Minibinder design review: DUF538 domain-containing protein

The target is a DUF538 domain-containing protein from Mesangiospermae.

Target sequence: MSSSEVIESERQNAEIYHGDEVCKQKCLEWLDEICLPKGVLPVPIFEIVEFGRNRSTGYVWIKLKNKIKEHKFKPINRAVSYDSEITCYSEERRLKKVTGIKSKEMFIWITVSDIYIEDPSSGKIFFAIPSGMRGDFPVSAFEPEDVKSNIDDKKNSRNSANNSKLTN

Starting binder: SFKEEVAKTLEKLLDSSDEKEQRRKFGQLIRMFRKNGDKEILRQLIRIFKRFENNKIAREMVEAFEKIAQ

Folding the sequences together gives this model.
Amino acid sequence: MSSSEVIESERQNAEIYHGDEVCKQKCLEWLDEICLPKGVLPVPIFEIVEFGRNRSTGYVWIKLKNKIKEHKFKPINRAVSYDSEITCYSEERRLKKVTGIKSKEMFIWITVSDIYIEDPSSGKIFFAIPSGMRGDFPVSAFEPEDVKSNIDDKKNSRNSANNSKLTN
Amino acid sequence: SFKEEVAKTLEKLLDSSDEKEQRRKFGQLIRMFRKNGDKEILRQLIRIFKRFENNKIAREMVEAFEKIAQ
Repeated sequence: MSSSEVIESERQNAEIYHGDEVCKQKCLEWLDEICLPKGVLPVPIFEIVEFGRNRSTGYVWIKLKNKIKEHKFKPINRAVSYDSEITCYSEERRLKKVTGIKSKEMFIWITVSDIYIEDPSSGKIFFAIPSGMRGDFPVSAFEPEDVKSNIDDKKNSRNSANNSKLTN
Repeated sequence: SFKEEVAKTLEKLLDSSDEKEQRRKFGQLIRMFRKNGDKEILRQLIRIFKRFENNKIAREMVEAFEKIAQ
């Protein structure tokens, strides 16, 4: 079954939003509701023409005005690409069967198929590919600075220090 | 180019959830490197797959690629 056929099937019971500002708001609310950090997707750089969510199945689609061929995604320190249509099935702390996202590892582009947190107390979030291989990253790297700065007592906002450790 | 052909084969392996297809592409990569022998690309593949050390096929690929690199 093609993704177009799935989207048409899912639309009947879905919330569907149009317009960049509203879609971005709903996308961030969705990530919050399923307990994933808002930064798992670089929503501010998207230009979203349609956002759909079927709450009964967890299916979500994000239609971008234009695909994004290459974006430096800071939380994982890698180039990523986004097709003009991104889809997944979401559940608490997990995006499954993701389509439309690839990450570059050295000289190859690797499809992202799942993004999830297994143990919230571990502070780790995983990005998996279709073959079952996966990488882990600190959850804190994906949290927006604005959320952290809500507390006035400054001097304590140094958590921006580590999006990561190297490796590549 | 050789690098492009390796990338295509590797991307198909990584995009497959079917173990038979993964092993078929693995064998294809082995044959390509035995014929060509490009050490730089081979070292890059070894580094990529060492990141997935908890995956059985990734460990087998590292072992095989290291033998070819010797």

All structures and outcomes here come from comparing computer predictions, not from measurements.

1. The first candidate makes the swap R47E in the binder's helix 3, where the arginine rests against target M106. Predicted affinity increases, and this becomes the parent, the design on which further swaps are made. The glutamate still meets M106, while binder Q22 gains a hydrogen bond to the target S131 backbone, and binder F52 and I57 reach target I129 and M133, respectively. The benefit may come from a small shift in seating.

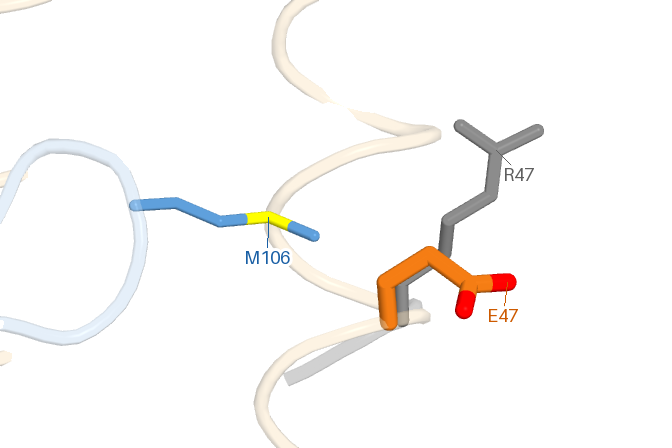
R47E beside target M106, with the old side chain gray, the new one orange and the target blue. Here and below, any dashes link polar atoms that lie close in one sampled model; the text follows the consensus of the predictions, so the two can differ.

2. R51Q replaces a helix 3 arginine that forms a salt bridge with target E105 but lies near the positive target R78. Computed binding is essentially unchanged, so the parent stays. The glutamine hydrogen-bonds to both residues, and relief from repulsion may offset the lost salt bridge.

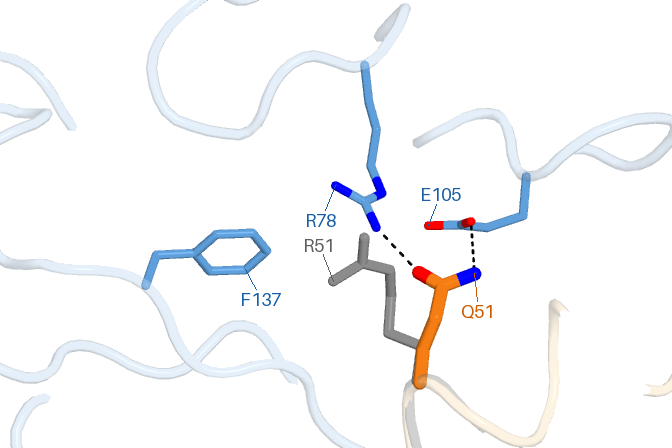
R51Q with target R78, E105 and F137.

3. I48L alters a helix 3 side chain lying across target E105, M106, F107 and I108. The candidate ranks about level with the parent and is not kept. Leucine retains only E105 and M106, though a new contact between binder L45 and target M106 may compensate.

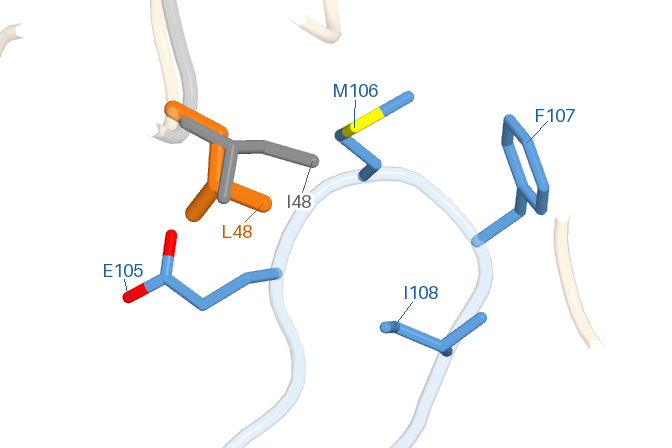
I48L along target E105 through I108.

4. In helix 1, D15T replaces an aspartate hydrogen-bonded to target T111. Computed binding goes down. Threonine loses that bond and only grazes target I110, P130 and S131, suggesting that the small acidic side chain suits this polar spot better.

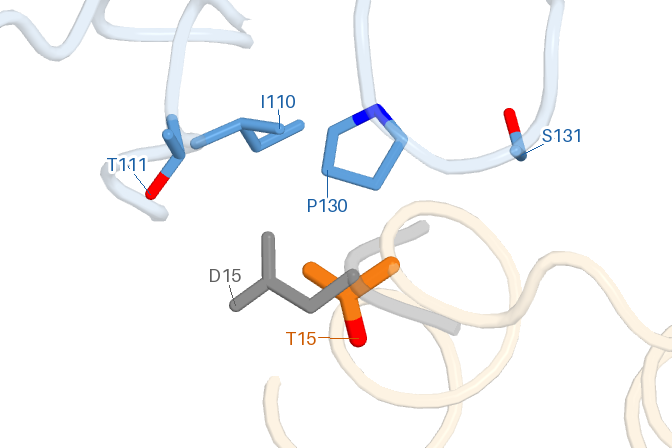
D15T near target I110, T111, P130 and S131.

5. A7I/Q44I changes two neighbors of target F107, on helices 1 and 3; binder Q44 also meets target M106. The calculation disfavors the pair. Both isoleucines touch F107, but I44 misses M106, and binder V6 loses its contact with F107. Branched side chains may crowd the ring, though neither swap is tested alone.

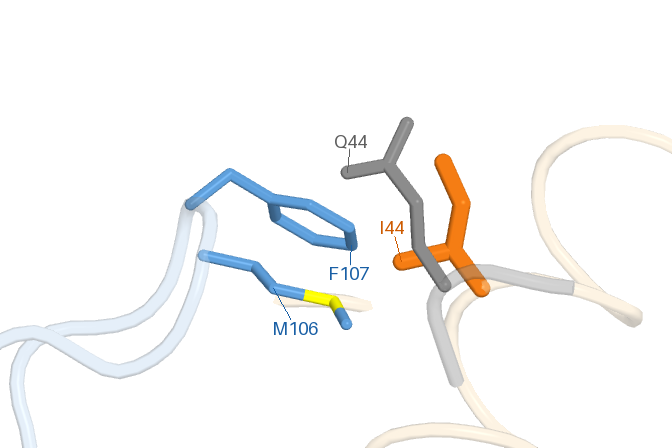
Q44I beside target M106 and F107.

6. V6G removes a helix 1 side chain that leans on target F107. This candidate ranks lower. Glycine makes no lasting contact, and binder K3 also parts from F107. The likely costs are less hydrophobic cover for the ring and a more flexible helix.

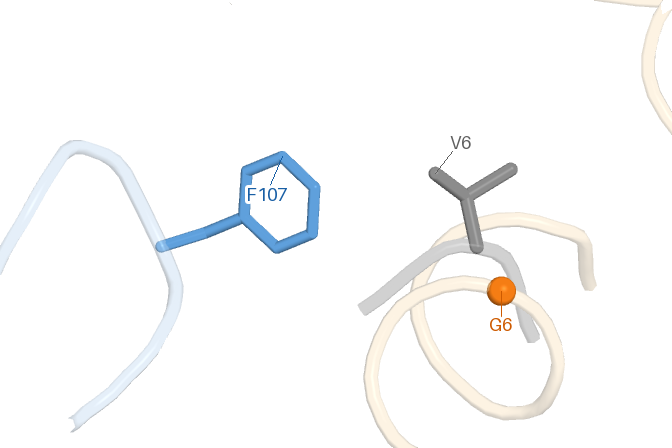
V6G next to target F107.

7. K3G/L14I pairs two helix 1 swaps. Binder K3 touches target F107, while L14 contacts target I110, I129 and M133 and shares a backbone hydrogen bond with target S131. Predicted affinity decreases sharply. G3 hardly reaches F107, and I14 keeps everything but M133. Both new residues suit a helix less well than the old ones, so either could be responsible.

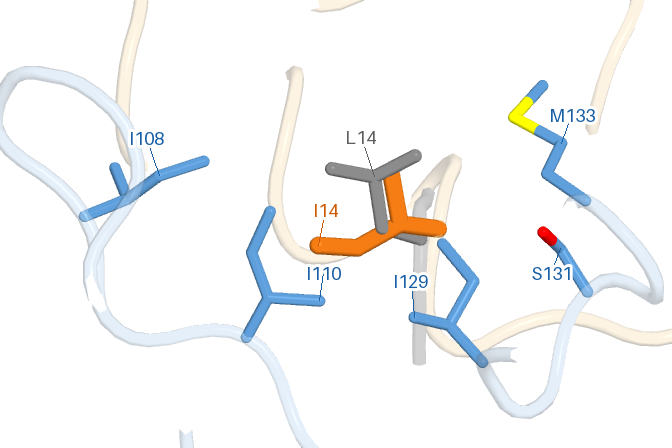
L14I among target I108, I110, I129, S131 and M133.

8. D15F/F49Y replaces the binder aspartate bonded to target T111 and a helix 3 phenylalanine touching target M133. The candidate ranks far lower. The model cannot place it reliably, so no contacts can explain the result. Phenylalanine cannot make the aspartate's hydrogen bond, but the added tyrosine hydroxyl might also be costly.

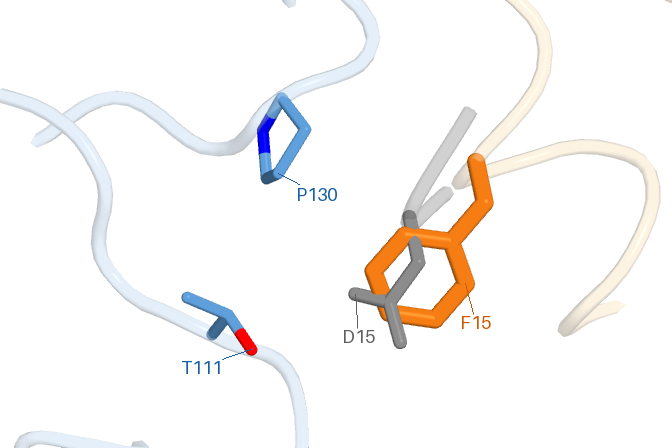
D15F with target T111 and P130.

9. L14H/D15I/R51Y changes the leucine on target I110, I129 and M133, the aspartate at target T111, and the arginine near target R78 and E105. Computed binding goes down steeply. H14 loses M133, I15 merely brushes target P130, and Y51 settles against target G135 and F137. A polar histidine on a hydrophobic patch and the missing T111 bond are plausible causes, but the three effects cannot be separated.

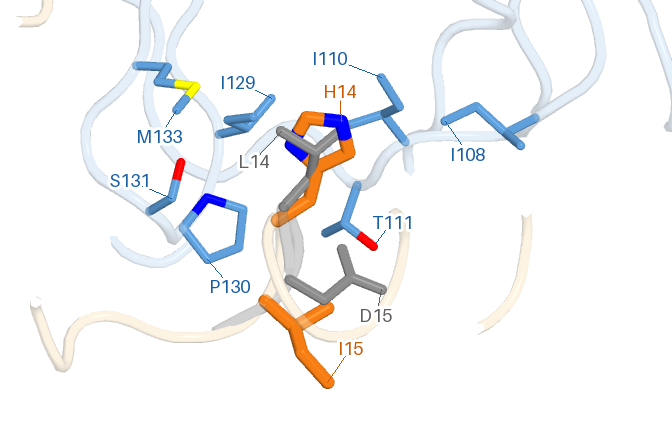
L14H/D15I with target I110, T111, I129, P130, M133 and their neighbors.

10. D15Y/N55I swaps the aspartate at target T111 and a binder loop asparagine lying against target M133. The calculation strongly disfavors this candidate. Yet Y15 hydrogen-bonds to T111 and contacts target I110 and P130, and I55 retains M133. These contacts do not explain the drop, although losses at binder E11, Q22 and I57 suggest a disturbed fit elsewhere.

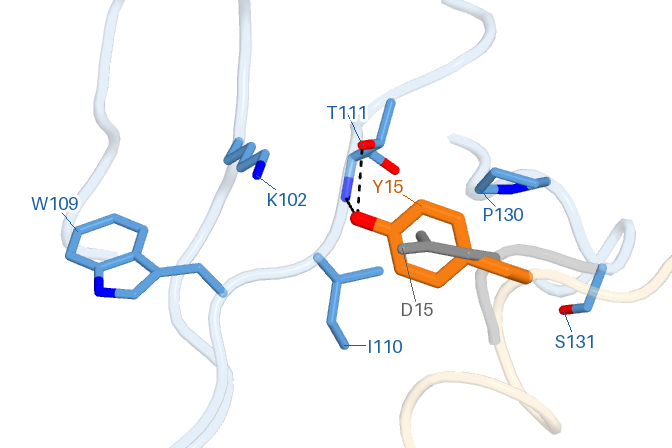
D15Y amid target residues including I110, T111 and P130.

11. E47W/N55T changes the glutamate on target M106 and the asparagine on target M133. Predicted affinity decreases. Both contacts persist, and binder N54 adds hydrogen bonds to the backbone of target G132 and R134, while binder Q22 and I57 each lose a contact. Those losses or the removal of a negative charge may outweigh the new bonds.

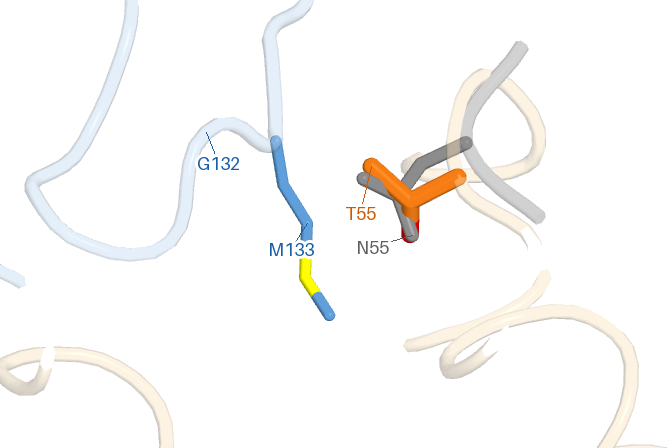
N55T beside target G132 and M133.

12. S16Q/Q44F alters a binder loop serine that skims target P130 and S131, together with the glutamine against target M106 and F107. It ranks far below the parent. No dependable binding arrangement emerges, leaving the cause uncertain. Crowding near F107 would fit both this result and the earlier candidate containing Q44I.

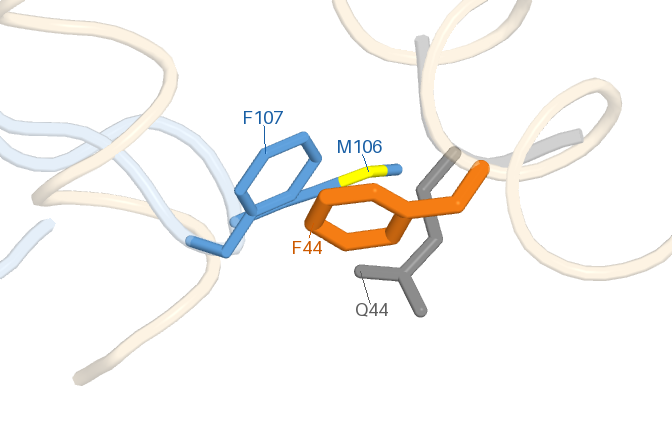
Q44F laid onto the parent's pose, with target M106 and F107.

13. S16T/R51F changes the same serine near target P130 and S131, plus the arginine beside target R78 and E105. Computed binding goes up, and both swaps enter the parent. T16 remains marginal, whereas F51 lies against target E105, G135 and F137. The ring is the likelier contributor, since it adds packing and removes repulsion from R78, but it is not tested alone.

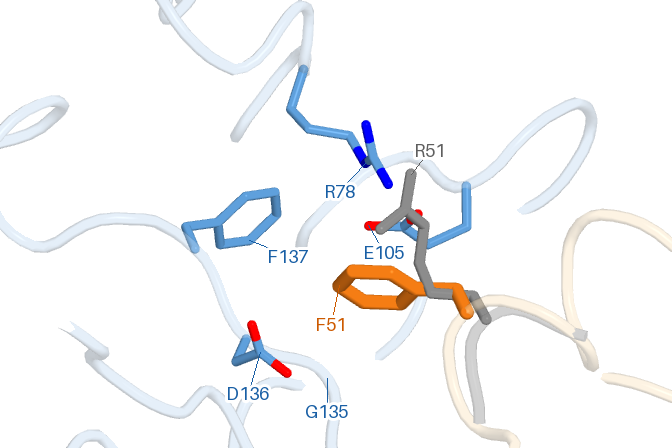
R51F with target R78, E105, G135, D136 and F137.

14. S17D/R34K/F51R replaces a loop serine grazing target P130 and S131, a helix 2 arginine without a steady target partner, and the ring on target E105, G135 and F137. Predicted affinity decreases greatly. D17 and K34 add no contacts, while R51 returns near target R78 without its former salt bridge. This supports a preference for the ring, although the other swaps may contribute.

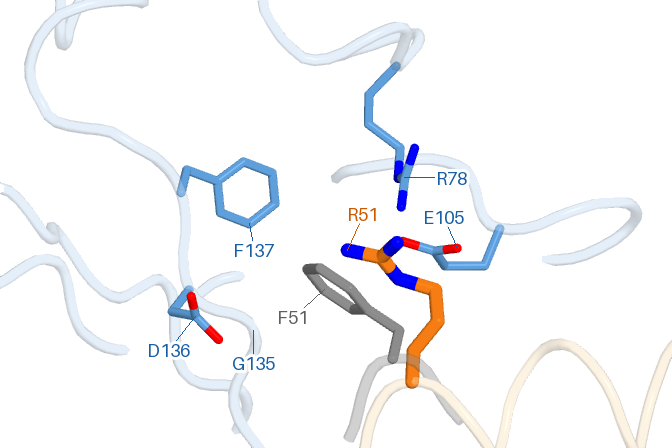
F51R among target R78, E105, G135, D136 and F137.

15. E11N/L14F/F49V spans helices 1 and 3. In the parent, E11 only brushes target I108 and W109, L14 contacts target I110 and I129, and F49 meets target M133. The calculation favors this candidate, making it the parent. N11 now rests on I108, and F14 covers I108, I110, I129 and M133 while keeping the backbone bond to target S131. V49 has no lasting target contact, and binder F51 loses target E105. F14 may fill the hydrophobic patch better, with V49 making room, but the gain belongs to the trio.

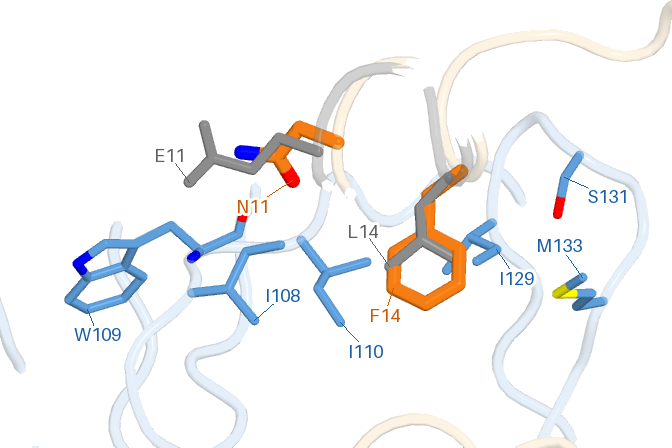
E11N/L14F with target I108, W109, I110, I129, S131 and M133.

16. K3V/L13T/I48W replaces the lysine on target F107, a helix 1 leucine just reaching target S131 and M133, and the isoleucine across target E105 through I108. Computed binding goes down a long way, and the parent stands. The predicted complex is too uncertain to show contacts. Tryptophan may be too large where leucine is tolerated, or the other swaps may weaken helix 1.

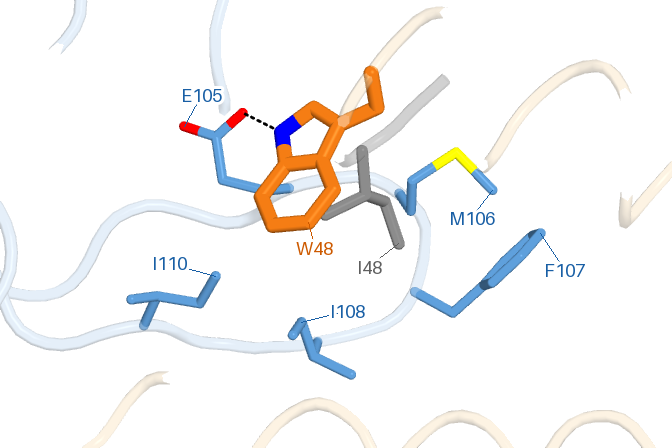
I48W with target E105, M106, F107, I108 and I110.

The best design is candidate 15, which carries E11N/L14F/S16T/R47E/F49V/R51F. It ranks far higher than the starting binder, and its interface is predicted with confidence.

Final binder: SFKEEVAKTLNKLFDTSDEKEQRRKFGQLIRMFRKNGDKEILRQLIEIVKFFENNKIAREMVEAFEKIAQ

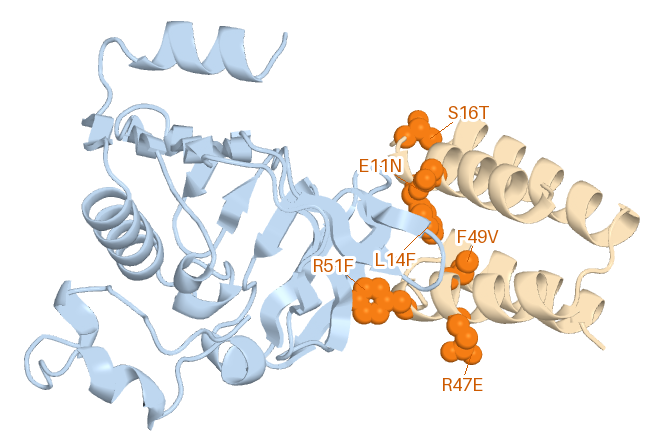
The final complex, with the target pale blue, the binder pale orange and side chains that differ from the start as orange spheres.

The predictions favor a binder that covers two neighboring hydrophobic areas. At the first, binder K3, V6, A7, I41, Q44 and I48 surround target F107, with Q44, E47 and I48 also meeting target M106. The favored arrangement has valine at 6, a small residue at 7, glutamine at 44, and isoleucine or leucine at 48. Glutamate at 47 is the only gain traced to a single swap.

At the second, binder F14 and F52 lay aromatic rings over target I110, I129 and M133. Binder L10 and N11 add cover on target I108, and binder N55, I57 and A58 flank M133. Nearby, the calculations favor an uncharged ring at binder position 51, against target G135 and F137. The support for F14 comes together with N11 and V49, and that for F51 together with T16.

Aspartate is the safest choice at binder position 15, since every candidate replacing it ranks lower, even one that still bonds to target T111. The predictions also argue against glycine in helix 1 and, less certainly because the swaps come in groups, against isoleucine or histidine at 14, bulky hydrophobic residues at 44, tryptophan at 48 and replacing N55.